The starting design was a 121-residue nanobody directed at a type II toxin-antitoxin system toxin of the RelE/ParE family, from Pseudomonadota.

Target sequence: MPRVDLTHDADDDLEKIFDHLARFDAKNAAAKVREIHRELSVLAQSPMIGRPLSGDIRELLIGKRPHGYTARYRYTRGGIVLILSIRSQRQG

Starting nanobody: EVQLVESGGGTVQPGGSLRLSCEVSGTEFSDVLAGWDRQAPGKQRELVATISDMLGTLYADSVKGRFAISRDKDKNTVYLEMNNLKPEDTAVYYCDVDSPKRKDKSSRISWGQGTQVTVSS

Co-folded model of the target and the binder:
């Protein structure tokens, strides 16, 4: 059964996202954290749904553009899913 | 049906400690995102902390270093240990859970009735 793990960098990204939401979008913070958790949990069952980028790195879009997030992750068949980064989709 | 029962609230002096408990039934406790929210009178509901196997623990800046969220899978219970409490921590605290494995969207997020925490001298 594949596990979904976060790197230290992805943990840092998630903390920054949480802090930003708490400061500037408090009413939606809980819902967005739950959305990230739910969408990343799908990768445990379907690790190949993300768009291929380079090598064994894939990209998963979380939520609705431009207010969602993009997770980049590494997966090789039979291995774990390793979340490398989680970034906001918003561009100015 | 997912059911949540919060307990452990009360009145303490500034600097005091409390431990909140949330007993969860009606769902598999694996892969659940559990958390605590709070709402003070006249204020918006605020996410305090979350825990899951995948994401680990996350805390609001206002409680980092003072609060600790944990869970006991054998007892299906989520805890919030609150230390160095301040008057601004006064609120009703709610436990919540979200299970990504449930197909019924109406049961994705479940809230208990809350437990009152009051910090005053």
């Amino acid at each position: 059964m594949p596990r979904v793990d976060l790197t230290h960098d992805a943990d840092d990204d998630l903390e920054k996202i949480f802090d930003h939401l708490a400061r500037f979008d408090a009413k939606n913070a809980a819902a967005k954290v739950r959305e990230i958790h739910r969408e990343l949990s799908v990768l445990a069952q379907s690790p190949m749904i993300g768009r291929p980028l380079s090598g064994d790195i894939r990209e998963l879009l979380i939520g609705k553009r431009p207010h969602g997030y993009t997770a980049r992750y590494r997966y090789t068949r039979g291995g774990i899913v390793l979340i490398l980064s989680i970034r906001s989709q918003r561009q100015g | 049906e997912v059911q949540l029962v919060e307990s452990g609230g009360g009145t303490v002096q500034p600097g005091g400690s409390l431990r909140l408990s949330c007993e969860v039934s009606g769902t598999e406790f694996s892969d659940v995102l559990a958390g605590w929210d709070r709402q003070a009178p006249g204020k918006q509901r605020e996410l305090v902390a979350t825990i899951s196997d995948m994401l680990g623990t996350l805390y609001a800046d206002s409680v980092k270093g003072r609060f600790a969220i944990s869970r006991d899978k054998d007892k299906n219970t989520v805890y919030l240990e609150m230390n160095n409490l301040k008057p601004e921590d006064t609120a009703v605290y709610y436990c919540d859970v979200d299970s990504p494995k449930r197909k019924d969207k109406s049961s994705r997020i479940s809230w208990g009735q809350g437990t009152q925490v009051t910090v005053s001298s």

Numbering runs sequentially along each chain and follows no antibody scheme. All structures and binding effects described here came from calculation, not experiment.

The nanobody sat against a mostly helical face of the toxin. Its CDR1 residue Leu33 lay on target Val33, Arg34 and His37. In CDR2, Ser52 hydrogen-bonded to target His37, while Met54, Leu55 and Leu58 covered a largely nonpolar strip that included target Val4, Leu6, Leu14, Phe18 and Leu40. Binder Asp37 and Asp96 formed salt bridges with target Arg34, and binder Asp98 formed one with target Arg38. The CDR3 residue Pro100 rested on target His37, Arg38 and Ser41.

Each step edited the best design so far, called the parent, and was judged against it.

## Step 1: D31N and D98E

Together, D31N in CDR1 and D98E in CDR3 were predicted to be very harmful. Binder Asp31 had only grazed target His37, whereas Asp98 lay against target Arg34 and paired with Arg38. The variant could not be placed reliably. Glutamate keeps the charge but reaches farther, which may have spoiled the fit, though the lost charge at position 31 could also have mattered. Neither edit was kept.

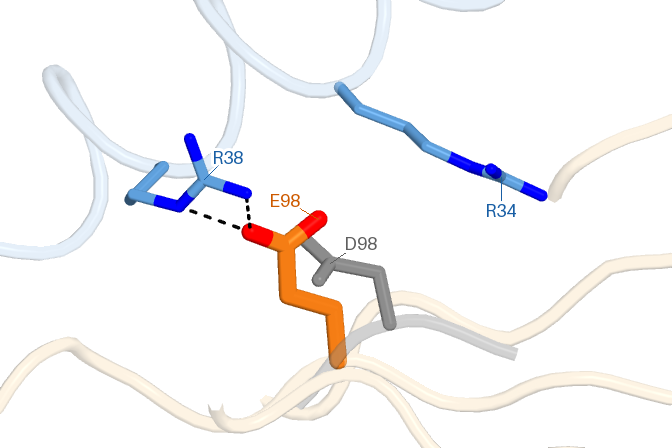
D98E beside target Arg34 and Arg38, with the old side chain in gray, the new one in orange and target residues in blue. Only one of the repeated predictions is pictured each time, with dashes for its possible hydrogen bonds; a bond that most other predictions lack is treated as absent in the text.

## Step 2: L33V and I109V

The pair L33V and I109V was predicted to be severely damaging, and the parent stayed. Binder Leu33 had covered target Val33, Arg34 and His37, and Ile109 in CDR3 had also leaned on Arg34. No dependable pose emerged. Both edits shortened nonpolar side chains, plausibly leaving gaps around that arginine.

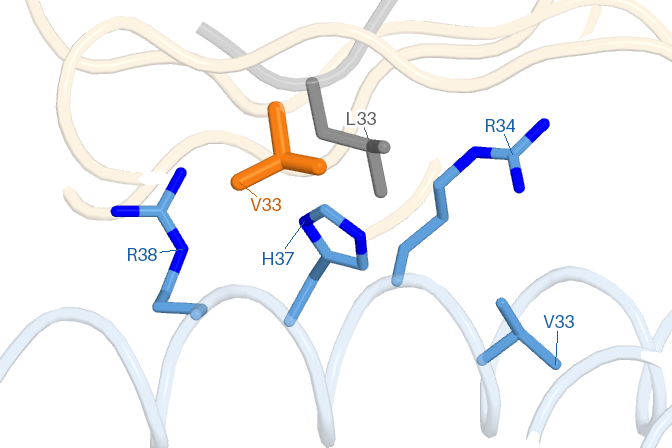
L33V with target Val33, Arg34, His37 and Arg38.

## Step 3: L58N and Y59K

Making L58N and Y59K in CDR2 was predicted to be highly harmful. Binder Leu58 had rested on target Leu14, Glu15 and Phe18, while Tyr59 just brushed target Phe18 and Asp19. The variant found no convincing position and was dropped. A polar amide would suit this greasy patch poorly, but its effect could not be separated from that of the lysine.

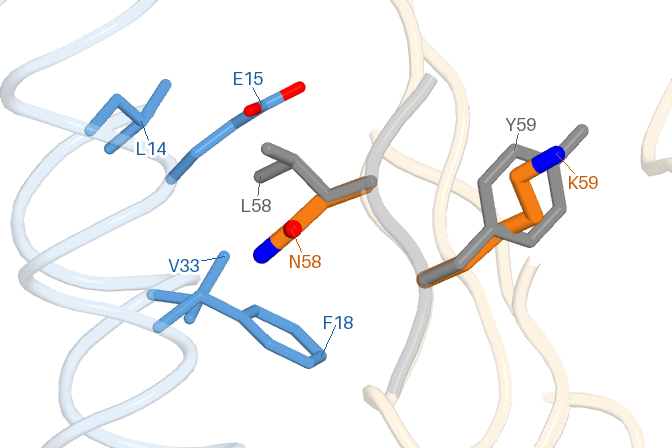
L58N and Y59K, overlaid on the parent's pose, near target Leu14, Glu15, Phe18 and Val33.

## Step 4: R108D and I109L

In CDR3, R108D with I109L was predicted to be helpful. Binder Arg108 had pressed against target Arg38, putting like charges together, and Ile109 had touched target Arg34. Neither new residue held a consistent contact. Relief of the repulsion was a likely explanation, although neither edit was tested alone. Both were carried into the new parent.

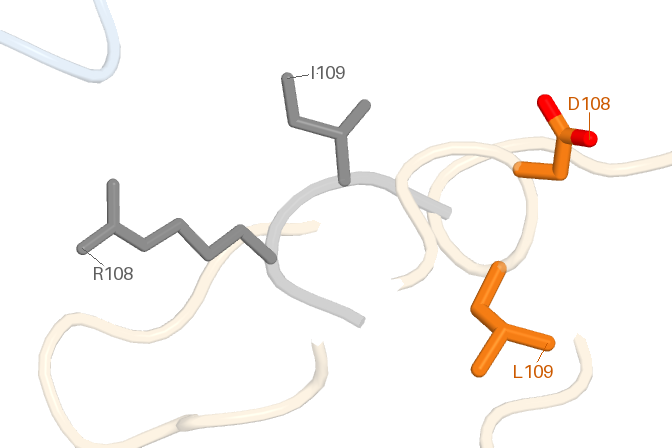
R108D and I109L, with the old binder overlaid on the new pose and no target residue near enough to draw.

## Step 5: V97G and D98R

A strongly damaging effect was predicted for V97G combined with D98R. Binder Val97 had no lasting target contact, but Asp98 had met target Arg34 and Arg38. The variant's placement was unreliable. An arginine there would face positive neighbors, and glycine may have loosened the base of CDR3. The parent was retained.

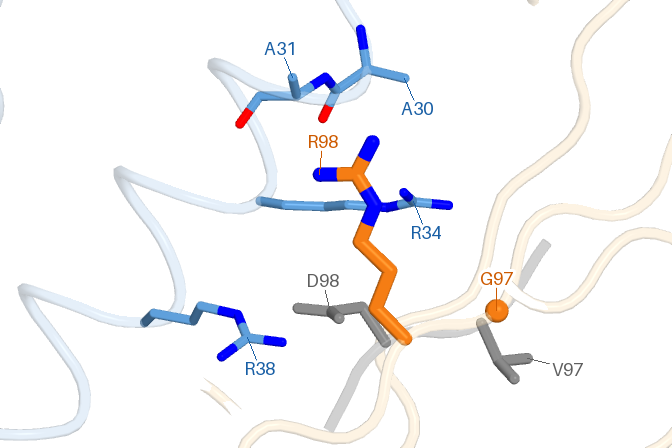
D98R and V97G, overlaid on the parent's pose, near target Ala30, Ala31, Arg34 and Arg38.

## Step 6: S52T and D96E

S52T and D96E were jointly predicted to be very harmful, and were discarded. Binder Ser52 had sat against target His37, and Asp96 in CDR3 had paired with target Arg34. No trustworthy complex resulted. Each edit preserved the functional group while adding a carbon, suggesting that at least one site had little room to spare.

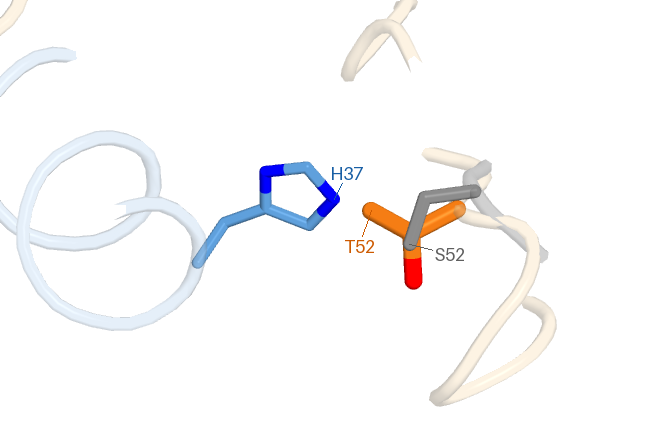
S52T, overlaid on the parent's pose, next to target His37.

## Step 7: L33F and S52R

The combination of L33F and S52R was predicted to be severely damaging. Binder Leu33 and Ser52 had both touched target His37, with the leucine also reaching target Val33 and Arg34. The variant had no well-defined pose, perhaps because the bulkier side chains crowded the helix or brought positive charge near Arg34. The parent stood.

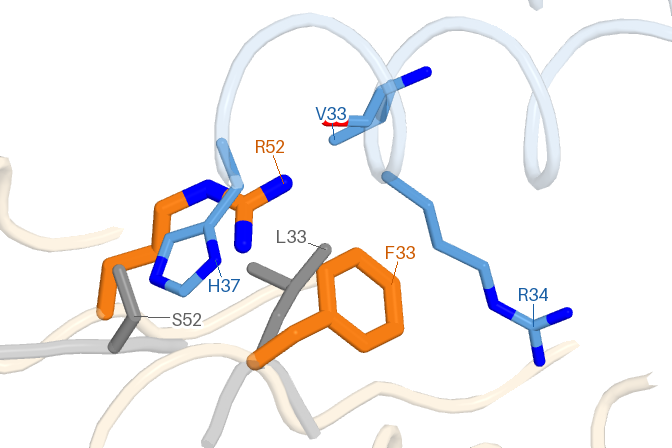
L33F and S52R, overlaid on the parent's pose, with target Val33, Arg34 and His37.

## Step 8: L33M and L55W

L33M together with L55W was predicted to be harmful. Binder Met33 kept the leucine's partners. Trp55 retained target Leu6, Leu14 and His37 and added Val33 and Ile36. Nearby, binder Leu58 lost target Glu15, which paired with binder Lys64 instead. The wider contact did not explain the decline, though the large ring may have nudged CDR2 out of place. Both edits were set aside.

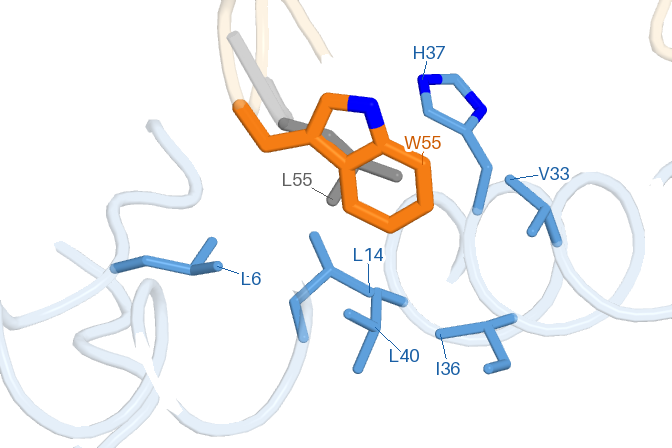
L55W among target Leu6, Leu14, Val33, Ile36, His37 and Leu40.

## Step 9: L58A and D96E

Pairing L58A with D96E was predicted to be highly damaging. Binder Leu58 had covered target Leu14, Glu15 and Phe18, and Asp96 had formed a salt bridge with target Arg34. The variant could not be positioned with confidence and was dropped. Alanine would leave the nonpolar patch exposed, but D96E had also been present in step 6, so either edit might have been responsible.

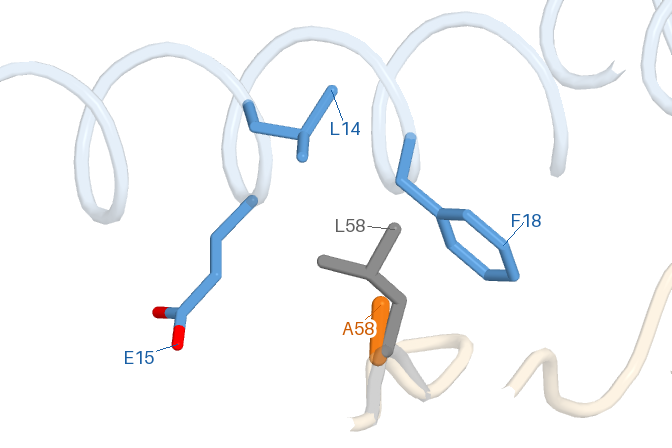
L58A, overlaid on the parent's pose, facing target Leu14, Glu15 and Phe18.

## Step 10: L55E and S110M

The edits L55E and S110M were predicted to be very harmful. Binder Leu55 had nestled against target Leu6, Leu14 and His37, whereas Glu55 made no stable contact and the nanobody adopted a different pose. Position 110 in CDR3 had no regular partner before or after. The cost of burying a carboxylate among leucines seemed the likelier cause. The parent was unchanged.

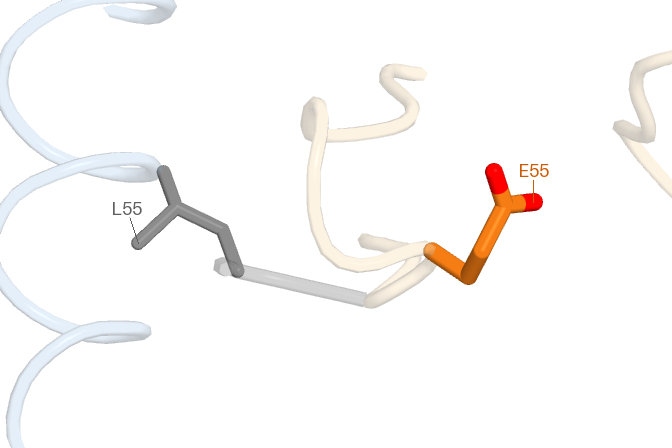
L55E, with the old binder overlaid on the new pose and no target residue within drawing range.

## Step 11: M54I and K105R

M54I in CDR2 and K105R in CDR3 were predicted to be advantageous together, and the variant became the parent. Binder Ile54 kept the methionine's contacts with target Val4, Leu40 and Ser41 but not His37, and binder Leu55 lost target Leu6. Neither residue at position 105 engaged the target consistently. The contacts offered no clear reason for the gain, although a stiffer, branched side chain may have suited the nonpolar site.

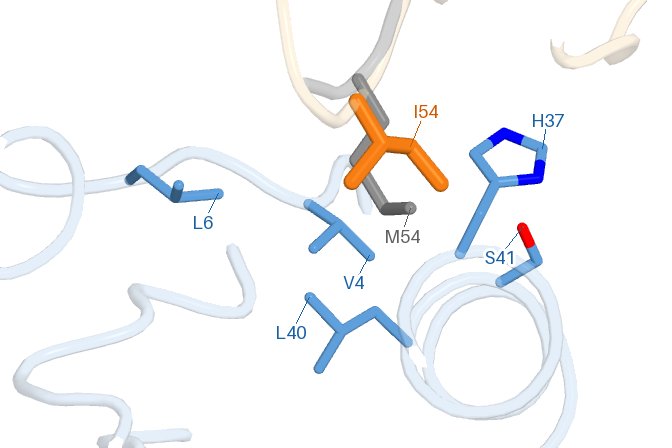
M54I with target Val4, Leu6, His37, Leu40 and Ser41.

## Step 12: P100W and L109Q

A harmful effect was predicted for P100W with L109Q. Binder Pro100 had fitted against target His37, Arg38 and Ser41, and Leu109 had lightly touched target Arg34. Neither replacement stayed in contact, although binder Asp98 gained a salt bridge with Arg34. The tryptophan may have been unable to occupy the proline's compact seat. The edits were not kept.

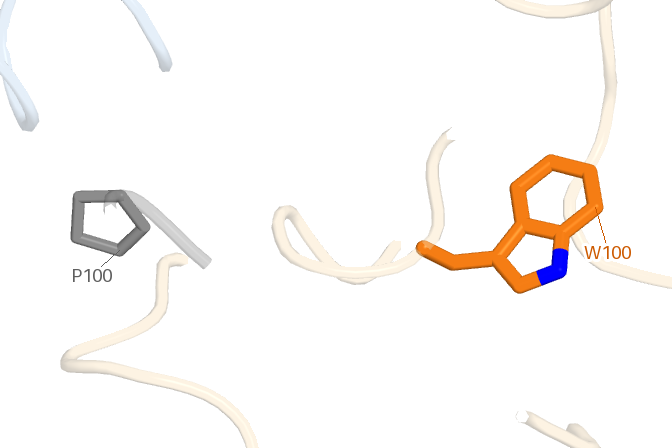
P100W, with the old binder overlaid on the new pose and no target residue close enough to show.

## Step 13: P100F

On its own, P100F was predicted to be damaging. Binder Phe100 kept target Arg38 and reached Val42, but gave up the proline's contacts with His37 and Ser41. Binder Arg102 picked up target Gln45, while framework Leu47 lost target Ala29. This isolated edit suggested that proline's small size or its restraint of the backbone mattered more than extra nonpolar surface. The parent kept its proline.

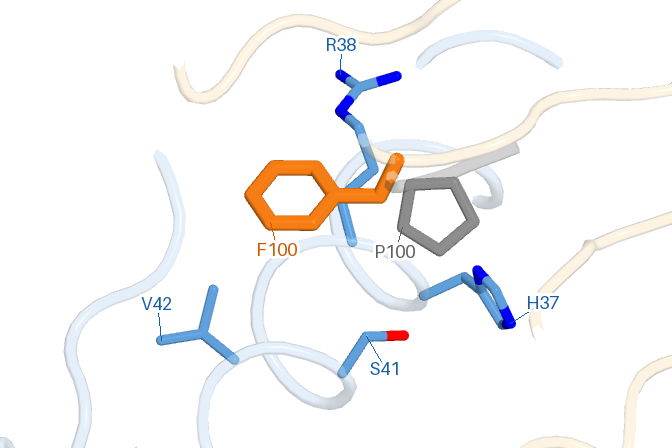
P100F near target His37, Arg38, Ser41 and Val42.

## Step 14: L55K

The single edit L55K was predicted to be severely harmful, and was rejected. Binder Leu55 had lain on target Leu14 and His37, and the lysine variant gave no credible pose. Together with the glutamate in step 10, this suggested that the site disfavored burying a charge of either sign.

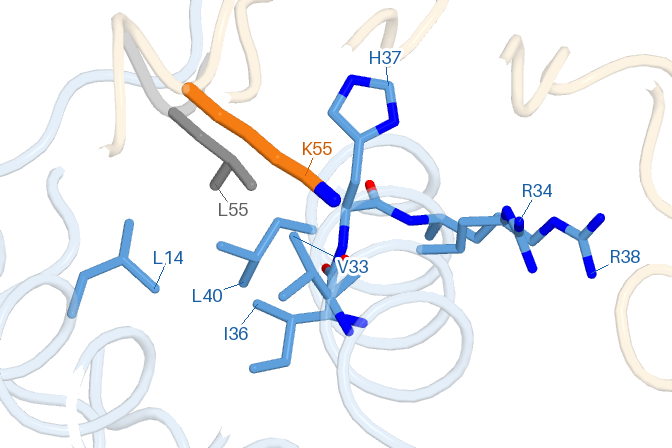
L55K, overlaid on the parent's pose, amid target Leu14, Val33, Ile36, His37 and Leu40.

## Step 15: S52N

S52N alone was predicted to be very damaging. Binder Ser52 had fitted against target His37, but Asn52 only skimmed His37 and Ser41, and the pose shifted. Binder Leu33 lost target Val33, and binder Ile54 gave up target Leu40 to binder Leu55. A salt bridge gained between binder Asp37 and target Arg34 did not compensate. As with the threonine and arginine variants, anything larger than serine appeared hard to accommodate. The parent remained.

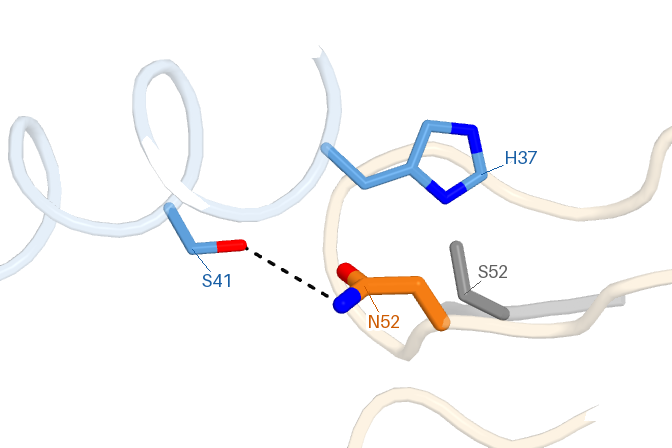
S52N beside target His37 and Ser41.

## Step 16: R102P

In CDR3, R102P was predicted to be advantageous and was carried forward. Binder Arg102 had lacked a regular partner, whereas Pro102 settled on target Gln45. Binder Arg105 gained a salt bridge with target Glu39, Ile54 regained target His37, and Leu58 exchanged target Phe18 for Val33. Binder Asp98 lost its bridge to target Arg38, and binder Leu47 lost target Ala29. Proline may have steadied the loop in a shape that fitted farther along the helix.

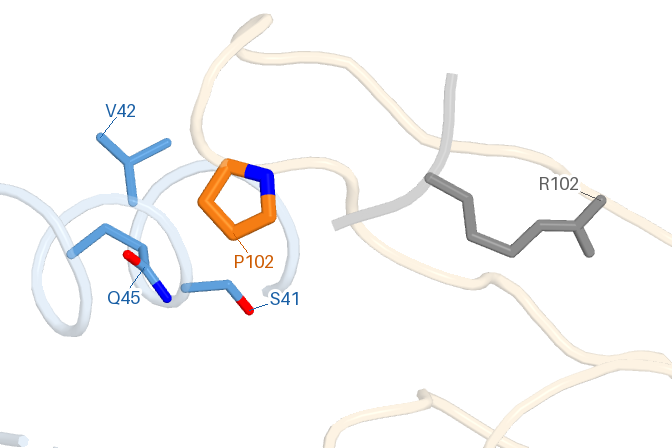
R102P, with the old binder overlaid on the new pose, near target Ser41, Val42 and Gln45.

## Step 17: V32S and P100L

Combining V32S in CDR1 with P100L was predicted to be highly harmful. Binder position 32 grazed target His37 either way. Leu100 kept the proline's partners, target His37 and Ser41, and added Arg38. Binder Leu58 regained target Phe18 and Asp98 regained its Arg38 bridge, but the preceding step's Ile54, Leu58 and Pro102 contacts with target His37, Val33 and Gln45 disappeared. Losing proline's rigidity would fit the other position 100 variants, though V32S may have contributed. Neither edit was kept.

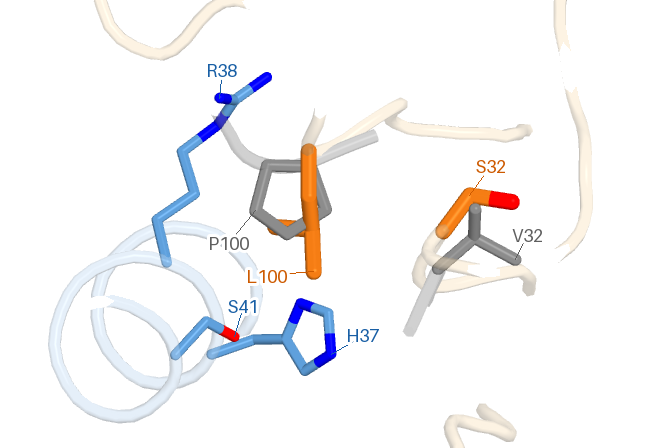
P100L and V32S with target His37, Arg38 and Ser41.

## The resulting design

The best design came from step 16 and carried M54I, R102P, K105R, R108D and I109L. It was predicted to bind far better than the start, with a confidently modelled interface.

Final nanobody: EVQLVESGGGTVQPGGSLRLSCEVSGTEFSDVLAGWDRQAPGKQRELVATISDILGTLYADSVKGRFAISRDKDKNTVYLEMNNLKPEDTAVYYCDVDSPKPKDRSSDLSWGQGTQVTVSS

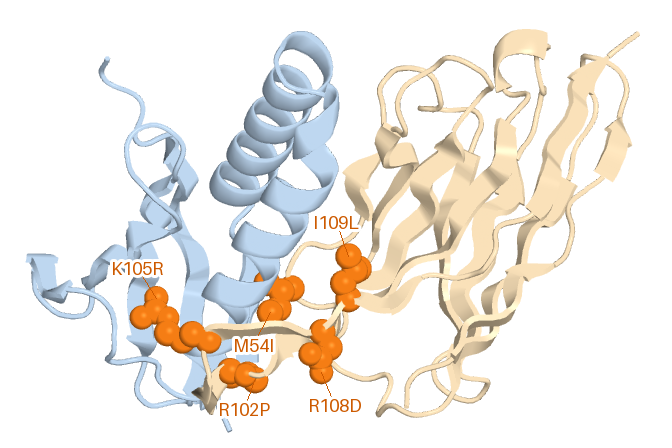
The final complex, with the target in pale blue, the binder in pale orange and side chains that differ from the start as orange spheres.

## What the target wanted

The predictions favored a close, mostly nonpolar fit around target His37. Binder Leu33, Ser52, Ile54, Leu55 and Pro100 all met that residue, with the small serine supplying a hydrogen bond. Medium-sized aliphatic side chains at binder positions 54, 55 and 58 covered target Val4, Leu14, Val33 and Leu40, and framework Leu47 lay on target Phe18 and Ala30. The case for leucine at 33 and 58 rested on paired edits only.

In CDR3, the predictions favored prolines at 100 and 102, against target Ser41 and Gln45 respectively. Binder Asp98 and Leu109 lay on target Arg34, and binder Ser107 on target Arg38. At the edges, binder Arg105 paired with target Glu39 while touching Val42 and Ile49, and binder Lys64 paired with target Asp19.

The clearest things to avoid were charge at binder position 55, enlargement of Ser52 and replacement of Pro100. Paired edits also argued, less firmly, against positive charge facing target Arg34 and Arg38, against lengthening binder Asp96 or Asp98, and against tryptophan at 55. Extra contacts from a bulkier side chain did not by themselves improve predicted binding.